# Binder edits at a helical surface of ATP synthase subunit delta

The binder covers a mostly helical surface of ATP synthase subunit delta from Bacteroidota, where nonpolar side chains lie among charged ones and beside a loop. It is a 67-residue minibinder with two helices. All structures and binding effects described here come from computation, and none has been measured.

Target sequence: MSTSRIASRYSKSLIDMATTSGKLDAIKEDMEMVAAICAESQDLRNLLKNPIVKSKDKIAVLNRVFSGTDTTTQEFIAYLTDKRRENELPNVASQYISTYNEIKGIASATVVSATPLSEDPMGKMKTYVSSLLSIKDIELNNVVDPSIIGGVIVKHEDRLLDKSVSKELREIRKQLIYN

Starting binder: SRRSRRRSRWRRRIARVKRAMRLLNLLIKLIQQFYKAFRGAGDSDEVREILDEMARDAIELIADLLA

Predicted complex (target, then binder):
Amino acid sequence: MSTSRIASRYSKSLIDMATTSGKLDAIKEDMEMVAAICAESQDLRNLLKNPIVKSKDKIAVLNRVFSGTDTTTQEFIAYLTDKRRENELPNVASQYISTYNEIKGIASATVVSATPLSEDPMGKMKTYVSSLLSIKDIELNNVVDPSIIGGVIVKHEDRLLDKSVSKELREIRKQLIYN
Amino acid sequence: SRRSRRRSRWRRRIARVKRAMRLLNLLIKLIQQFYKAFRGAGDSDEVREILDEMARDAIELIADLLA
Repeated sequence: MSTSRIASRYSKSLIDMATTSGKLDAIKEDMEMVAAICAESQDLRNLLKNPIVKSKDKIAVLNRVFSGTDTTTQEFIAYLTDKRRENELPNVASQYISTYNEIKGIASATVVSATPLSEDPMGKMKTYVSSLLSIKDIELNNVVDPSIIGGVIVKHEDRLLDKSVSKELREIRKQLIYN
Repeated sequence: SRRSRRRSRWRRRIARVKRAMRLLNLLIKLIQQFYKAFRGAGDSDEVREILDEMARDAIELIADLLA
């Protein structure tokens, strides 16, 4: 819910640049890598927030971390860092991906599971959710919550489908206690 | 599959980046502790230049790890 207005503005600028240059897909792949790396490295996030590290040095590090990305991506990251907004980079990446999906007609849904879903169950889940919601293209995000015990909870926009074991046990307990 | 190979490449890149950033963070912390220890000892401009050179050396080391 809490979406940064700063991230929104910069992500829109990047979408506009990518659209104009015909690089929308390439930069989307780059933003997925940016989001993944930023999510996985607390030390990188700490570096970006560290006010003692000069912007020039942050840019040098970010160029190395993201050396495999498109030149437009690297220039944008340098620009964002020059504006002292590098701490927003994960939010900008997330917003770019969201806007990209909107442009391409790709819906997003969250699958909550008790344990991480591997690639094969994830593919089957994508087909199931796509059919259930009558959505042609869907991207699934897996969130792990052991408290559901088993099964899945599917969240899409305001819709929730709870097929968890924990729900089933709660329903059985209610029948046993209140009847 | 193409998506599976992409995910494998990302996992290896992420692991390398995590190790490199851990090391860089530790080096920067060490450099900052040296600054604290020496900030009352003589020429502060000279100390700053030494710390800047140490920071650049740390960044070059990280570049080698990420190459």

Initially, binder helix 1 runs across target M33, I37, E40, D43, L44, L47, V61 and V65, while helix 2 meets target K54, D57, V61, R64 and V65. Each mutant is built from and compared with the parent, the best design at that point. Edits always refer to the binder, and target residues are identified as such.

## 1. I59V

I59V, in helix 2, comes out ahead in the prediction and becomes the parent. Valine keeps the contacts that isoleucine makes with target D57 and V61, and binder I28 now rests against target V53. A side chain one carbon smaller may let the helices settle more closely while keeping this spot nonpolar.

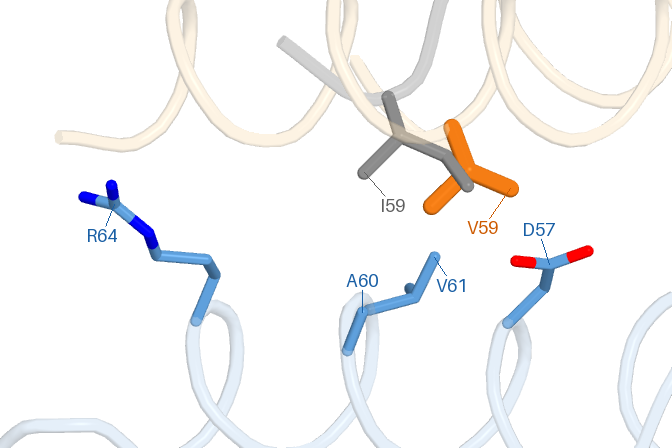
I59V beside target D57, A60, V61 and R64, with the old side chain gray, the new one orange and target residues blue. Only one of the repeated predictions is pictured each time, with dashes for its possible hydrogen bonds; the text counts only contacts that most of the models share.

## 2. E53A

E53A leaves the prediction about level, so the parent stays. Neither glutamate nor alanine at this helix 2 position holds a lasting contact with the target, which probably explains why the charge is dispensable.

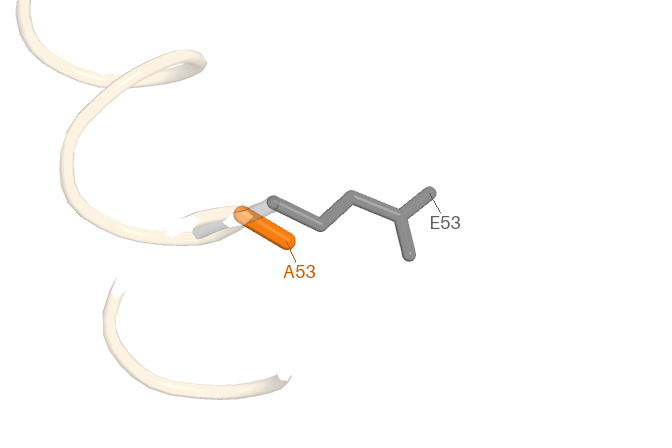
E53A, with no target residue near enough to draw.

## 3. Q32L, D52E, R56N, A67M

Together, Q32L, D52E, R56N and A67M underperform in silico and are dropped. In helix 1, L32 keeps glutamine's contact with target I52. In helix 2, the longer E52 turns a marginal contact with target K54 into a salt bridge, and N56 replaces an arginine near the positive target K56 with a hydrogen bond to target D57. The terminal M67 lies more fully against target R64, which also pairs with binder D64.

Binder L24 and I28 lose target V61 and V53, respectively, but the edited sites look favorable, and the contacts do not clearly explain the setback.

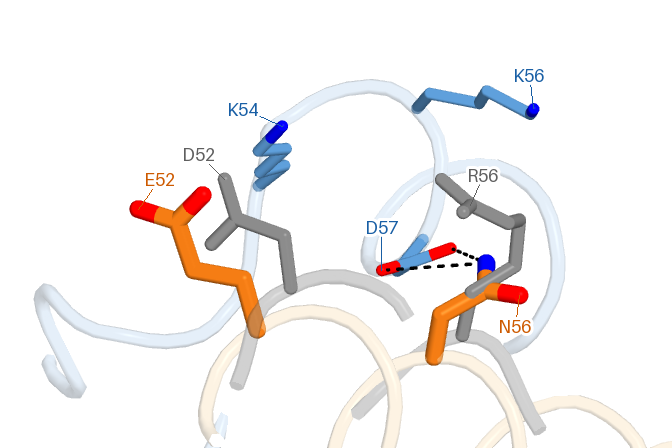
R56N and D52E near target K54, K56 and D57.

## 4. D52S

With D52S in helix 2, the mutant roughly ties the parent and is not kept. Aspartate only grazes target K54, whereas serine sits against it and hydrogen-bonds to the backbone of target I52. Binder E49 and R56 gain salt bridges to target K54 and D57, while R6, I14 and L24 each lose a contact. These changes may cancel.

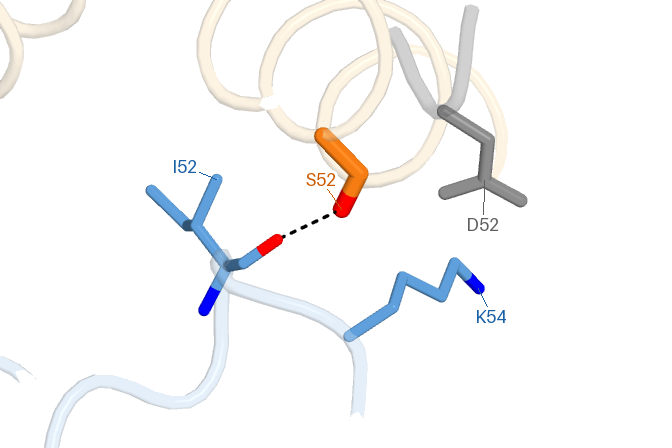
D52S beside target I52 and K54.

## 5. A67R

A67R makes no appreciable difference in silico, and alanine stays. Both side chains merely brush target R64 from the binder's C-terminal end, where the added positive charge can probably point away.

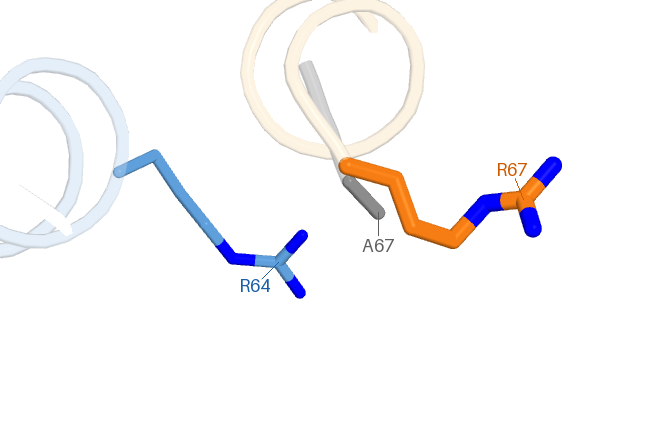
A67R near target R64.

## 6. R13W

R13W, in helix 1, outperforms the parent in silico and is carried forward. Arginine hydrogen-bonds to the backbone of target R64 and V65. Tryptophan keeps the bond to V65 and also lays its ring against that residue. Its combination of a hydrogen-bond donor and a broad nonpolar face plausibly outweighs the contacts lost between binder V17 and target I37, and between binder L66 and target V65.

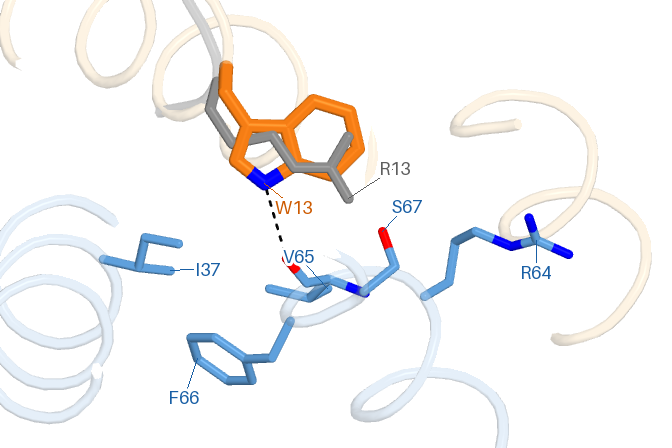
R13W among target I37, R64, V65, F66 and S67.

## 7. R16H

The prediction is essentially unchanged by R16H, which is set aside. This helix 1 position does not engage the target with either side chain. Binder I14 picks up target A36 and binder D52 pairs with target K54, without evident benefit.

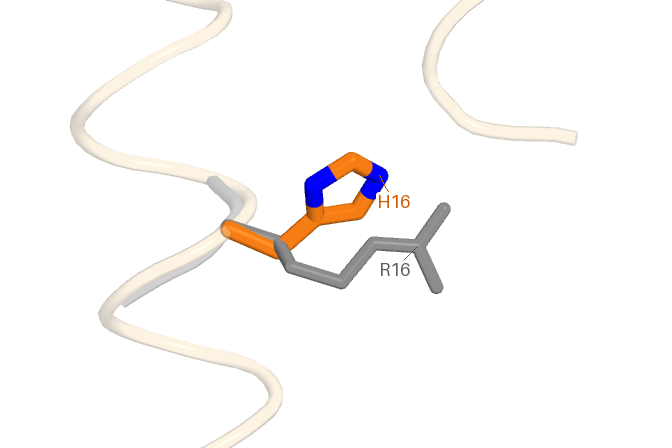
R16H, with no target residue within drawing range.

## 8. R2P

R2P finishes on a par with the parent in silico and is not adopted. Neither residue makes a persistent target contact. Proline disrupts the middle of a helix but is often tolerated in the first turn, where it sits here in helix 1.

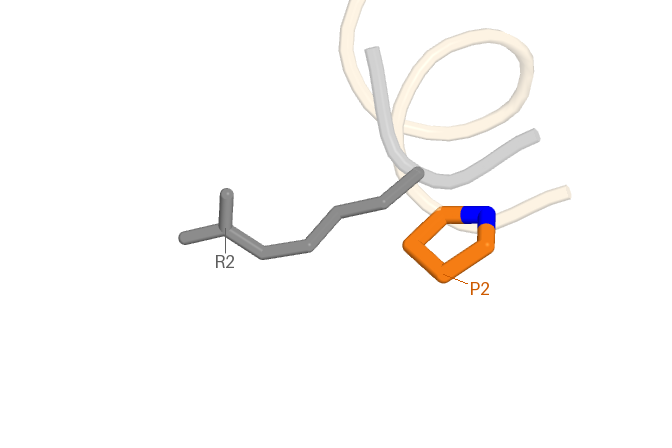
R2P, with no target residue close enough to show.

## 9. R6H, L24V, I28L, R56L

The mutant combining R6H, L24V, I28L and R56L comes out far behind in the prediction, and the parent stands. In helix 1, H6 gives up arginine's faint contacts with target E29 and E32. Leucine 24 rests on target L47 and V61, but the shorter valine only skims L47. L28 trades isoleucine's firm contact with target V53 for glancing ones with target L47, N50 and V53. In helix 2, L56 loosens the contact with target D57.

Binder R11 gains a salt bridge to target E40. Looser packing probably outweighs it, though no single edit can be blamed.

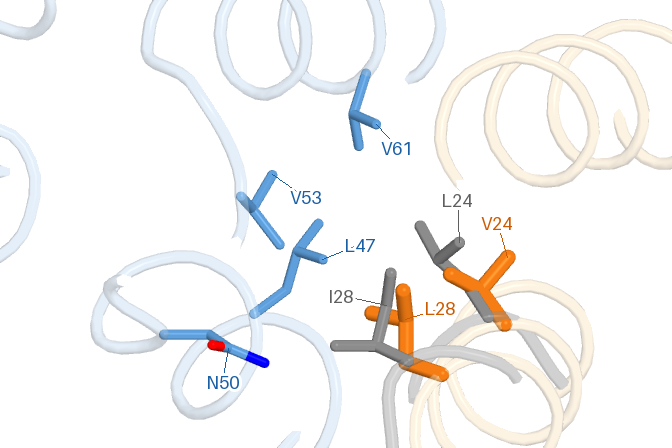
I28L and L24V near target L47, N50, V53 and V61.

## 10. R3K, K18F, M21S, A67I

R3K, K18F, M21S and A67I together underperform by a wide margin in silico and are discarded. The mutant cannot be placed reliably on the target, so its contacts are unknown.

In the parent, R3 and A67 make only slight contacts near the binder's ends. In mid-helix 1, K18 lies against target E40 and S41 and forms a salt bridge with E40, while M21 spans target D43, L44 and V61. Phenylalanine cannot supply that charge and serine cannot fill methionine's space, making these two edits the likelier causes.

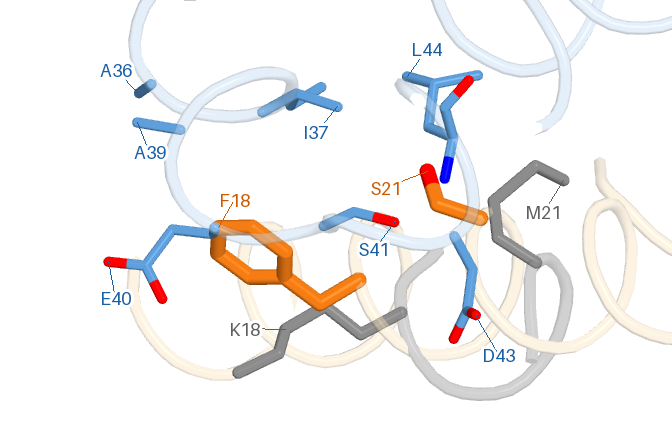
M21S and K18F, overlaid on the parent's pose, near target I37, E40, S41, D43 and L44.

## 11. A55I

A55I comes out ahead in the prediction and gives the next parent. Alanine at this helix 2 position has no stable hold on the target, whereas isoleucine reaches I52 and V53 in the target loop. Binder L51 also gains target I52, and binder R6 pairs with target E29. Covering the nonpolar loop residues likely compensates for binder L24 losing target V61 and binder I28 losing target V53.

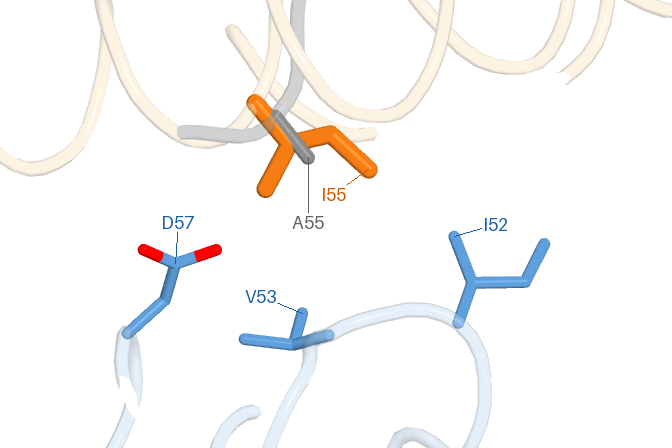
A55I beside target I52, V53 and D57.

## 12. L24A, L51I, D64N, L66Q

The combination of L24A, L51I, D64N and L66Q falls far behind in the prediction and is dropped. In helix 1, A24 retains little of leucine's contact with target L47. In helix 2, I51 loosens the contact with target I52, and the polar Q66 only grazes target R64 and V65, where leucine rests against R64. Position 64 stays off the interface.

Binder I28 and Q32 gain contacts with target L47 and N50, while binder R56 loses its salt bridge to target D57. Weaker nonpolar packing is a plausible cause, with L24 shortened as in mutant 9.

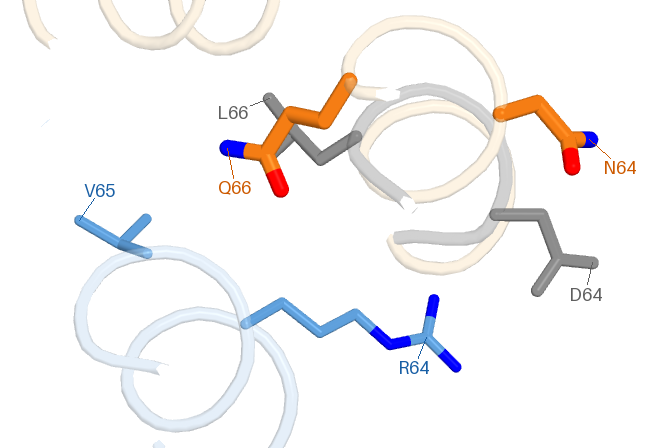
L66Q and D64N near target R64 and V65.

## 13. S1R, K18V, I28W, R48Y

With S1R, K18V, I28W and R48Y, the mutant underperforms heavily in silico, so the parent remains. The N-terminal residue stays clear of the target. In helix 1, V18 still meets target E40 and S41 but cannot form lysine's salt bridge, and W28 makes fuller contacts than isoleucine with target N50, I52 and V53. In helix 2, Y48 removes a positive charge near target K54 and forms no contact.

Binder L51 and I55 both lose target I52, perhaps crowded out by tryptophan, and binder R6 loses target E29. Crowding and the missing salt bridges could each contribute.

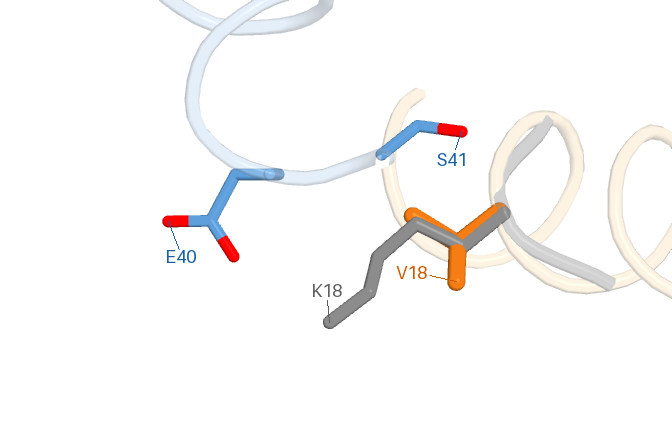
K18V beside target E40 and S41.

## 14. R2P, W10K, L51R, A63E

R2P, W10K, L51R and A63E jointly outperform the parent in silico, and all four are retained. P2 remains away from the target. In helix 1, K10 keeps tryptophan's contact with target M33 but not with E32. In helix 2, R51 meets target I52 as leucine does. E63 only brushes target A60 and R64, giving up alanine's closer contact and backbone hydrogen bond with R64.

The contacts do not explain the gain. Lysine near the acidic target E29 and E32, or glutamate near target R64, may improve the charge match. Only R2P has been tried alone, with no clear effect.

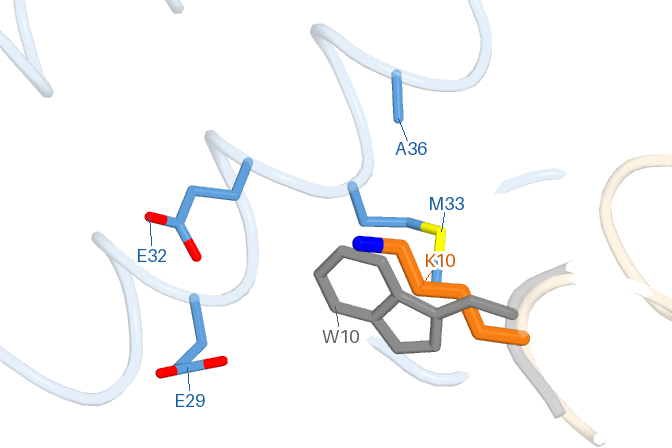
W10K among target E29, E32, M33 and A36.

## 15. R7Q

R7Q holds about even in the prediction and is not kept. Arginine, early in helix 1, has only a tenuous contact with target E119. Glutamine loses it, apparently at little cost.

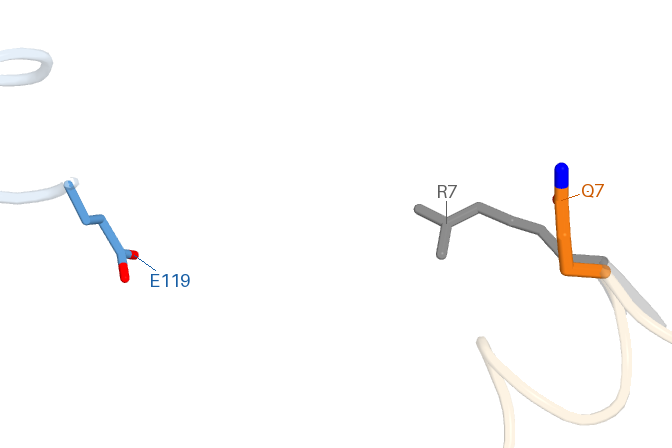
R7Q near target E119.

## 16. R7P, N25Q, F34T, L61I

The set R7P, N25Q, F34T and L61I roughly matches the parent in silico and is not adopted. In helix 1, P7 drops the faint contact with target E119, and the longer Q25 stays against target D43 but loses asparagine's hydrogen bond. Positions 34 in helix 1 and 61 in helix 2 remain off the interface, while binder E63 settles against target R64. The hydrogen bond may be dispensable, or its loss may be offset.

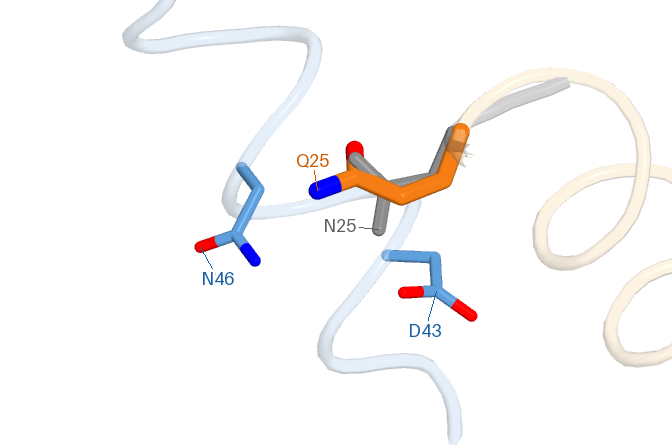
N25Q beside target D43 and N46.

## 17. I14L, R22V, R56I, E63F

I14L, R22V, R56I and E63F come out far behind as a group in the prediction and are discarded. No dependable binding arrangement emerges. In the parent's helix 1, I14 lies against target I37 and E40, and R22 forms a salt bridge with target D43. In helix 2, R56 sits near target K56, and E63 skims target A60 and R64.

Replacing three charged residues with nonpolar ones may spoil the charge match, and leucine's different branching may fit poorly. These effects cannot be separated.

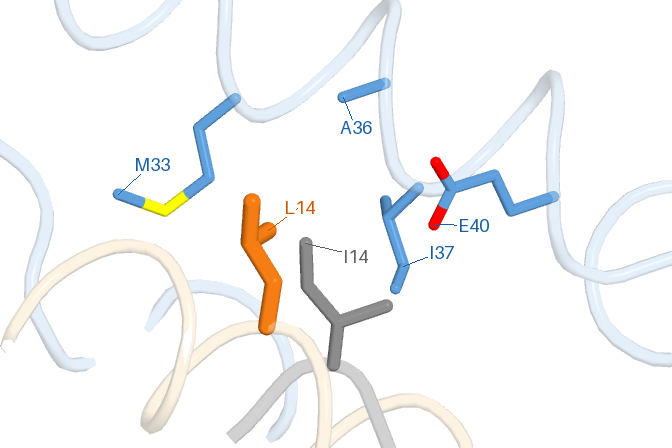
I14L among target M33, A36, I37 and E40.

## 18. I28E, I55L, V59T, L66K

The mutant carrying I28E, I55L, V59T and L66K greatly underperforms in silico, leaving the parent in place. Its position on the target is too uncertain to assign contacts. In the parent, I28 in helix 1 lightly meets target L47, N50 and V53. In helix 2, I55 now only grazes target I52 and D57, V59 rests against target D57 and V61, and L66 lies along target R64.

Glutamate and threonine would bring polar groups to nonpolar patches, and lysine could repel target R64. Any of these may contribute, as may the altered shape at position 55.

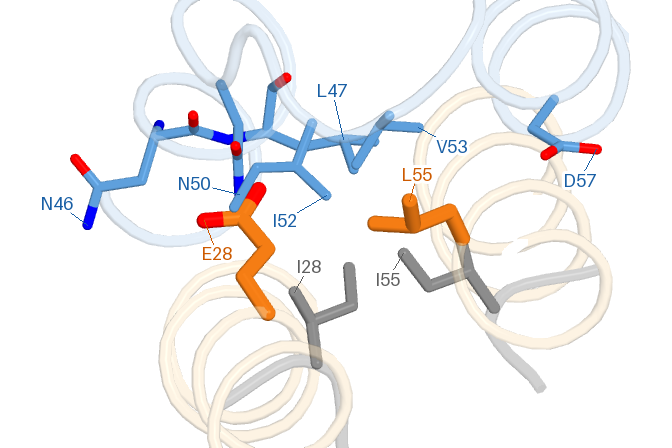
I28E and I55L, overlaid on the parent's pose, near target L47, N50, I52, V53 and D57.

## The resulting design and what the predictions favor

Mutant 14 is the best design overall. It carries R2P, W10K, R13W, L51R, A55I, V at position 59 and A63E, and comes out far ahead of the start in the prediction, with a confidently modelled interface.

Final binder: SPRSRRRSRKRRWIARVKRAMRLLNLLIKLIQQFYKAFRGAGDSDEVREIRDEMIRDAVELIEDLLA

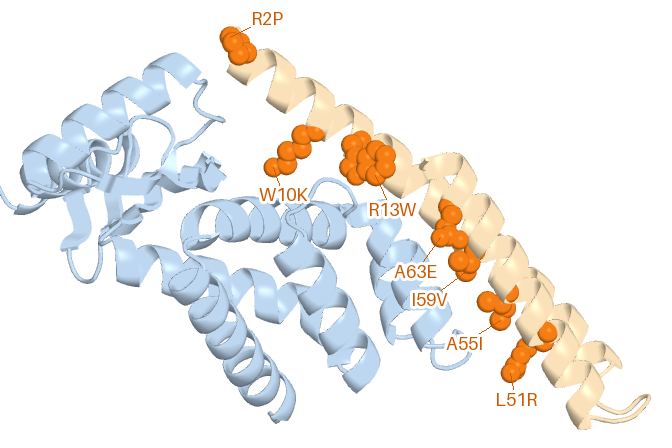
The final complex, with the target pale blue, the binder pale orange and side chains that differ from the start as orange spheres.

The predictions favor a nonpolar binding face bordered by complementary charges. Single edits support three binder choices: tryptophan at 13 to cover target V65 and bond to its backbone, isoleucine at 55 toward target I52 and V53, and a compact valine at 59 against target D57 and V61.

The remaining evidence comes from modelled contacts and combined edits, so it is less specific. Binder I14, V17, M21 and L24 supply nonpolar bulk against target I37, V65, L44 and L47, respectively, and binder L66 lies along target R64. Positive side chains at binder 18 and 22 pair with target E40 and D43. Long, charged side chains are accepted at binder 10, 51 and 63, while single substitutions at 2, 7, 16, 52, 53 and 67 matter little.

The changes to avoid, as far as grouped edits can show, are shrinking binder M21 or L24, removing the charge of K18 or R22, and making V59 or L66 polar. Every mutant that replaces binder I28 or R56 also falls behind in the prediction, so the modelling favors leaving both in place.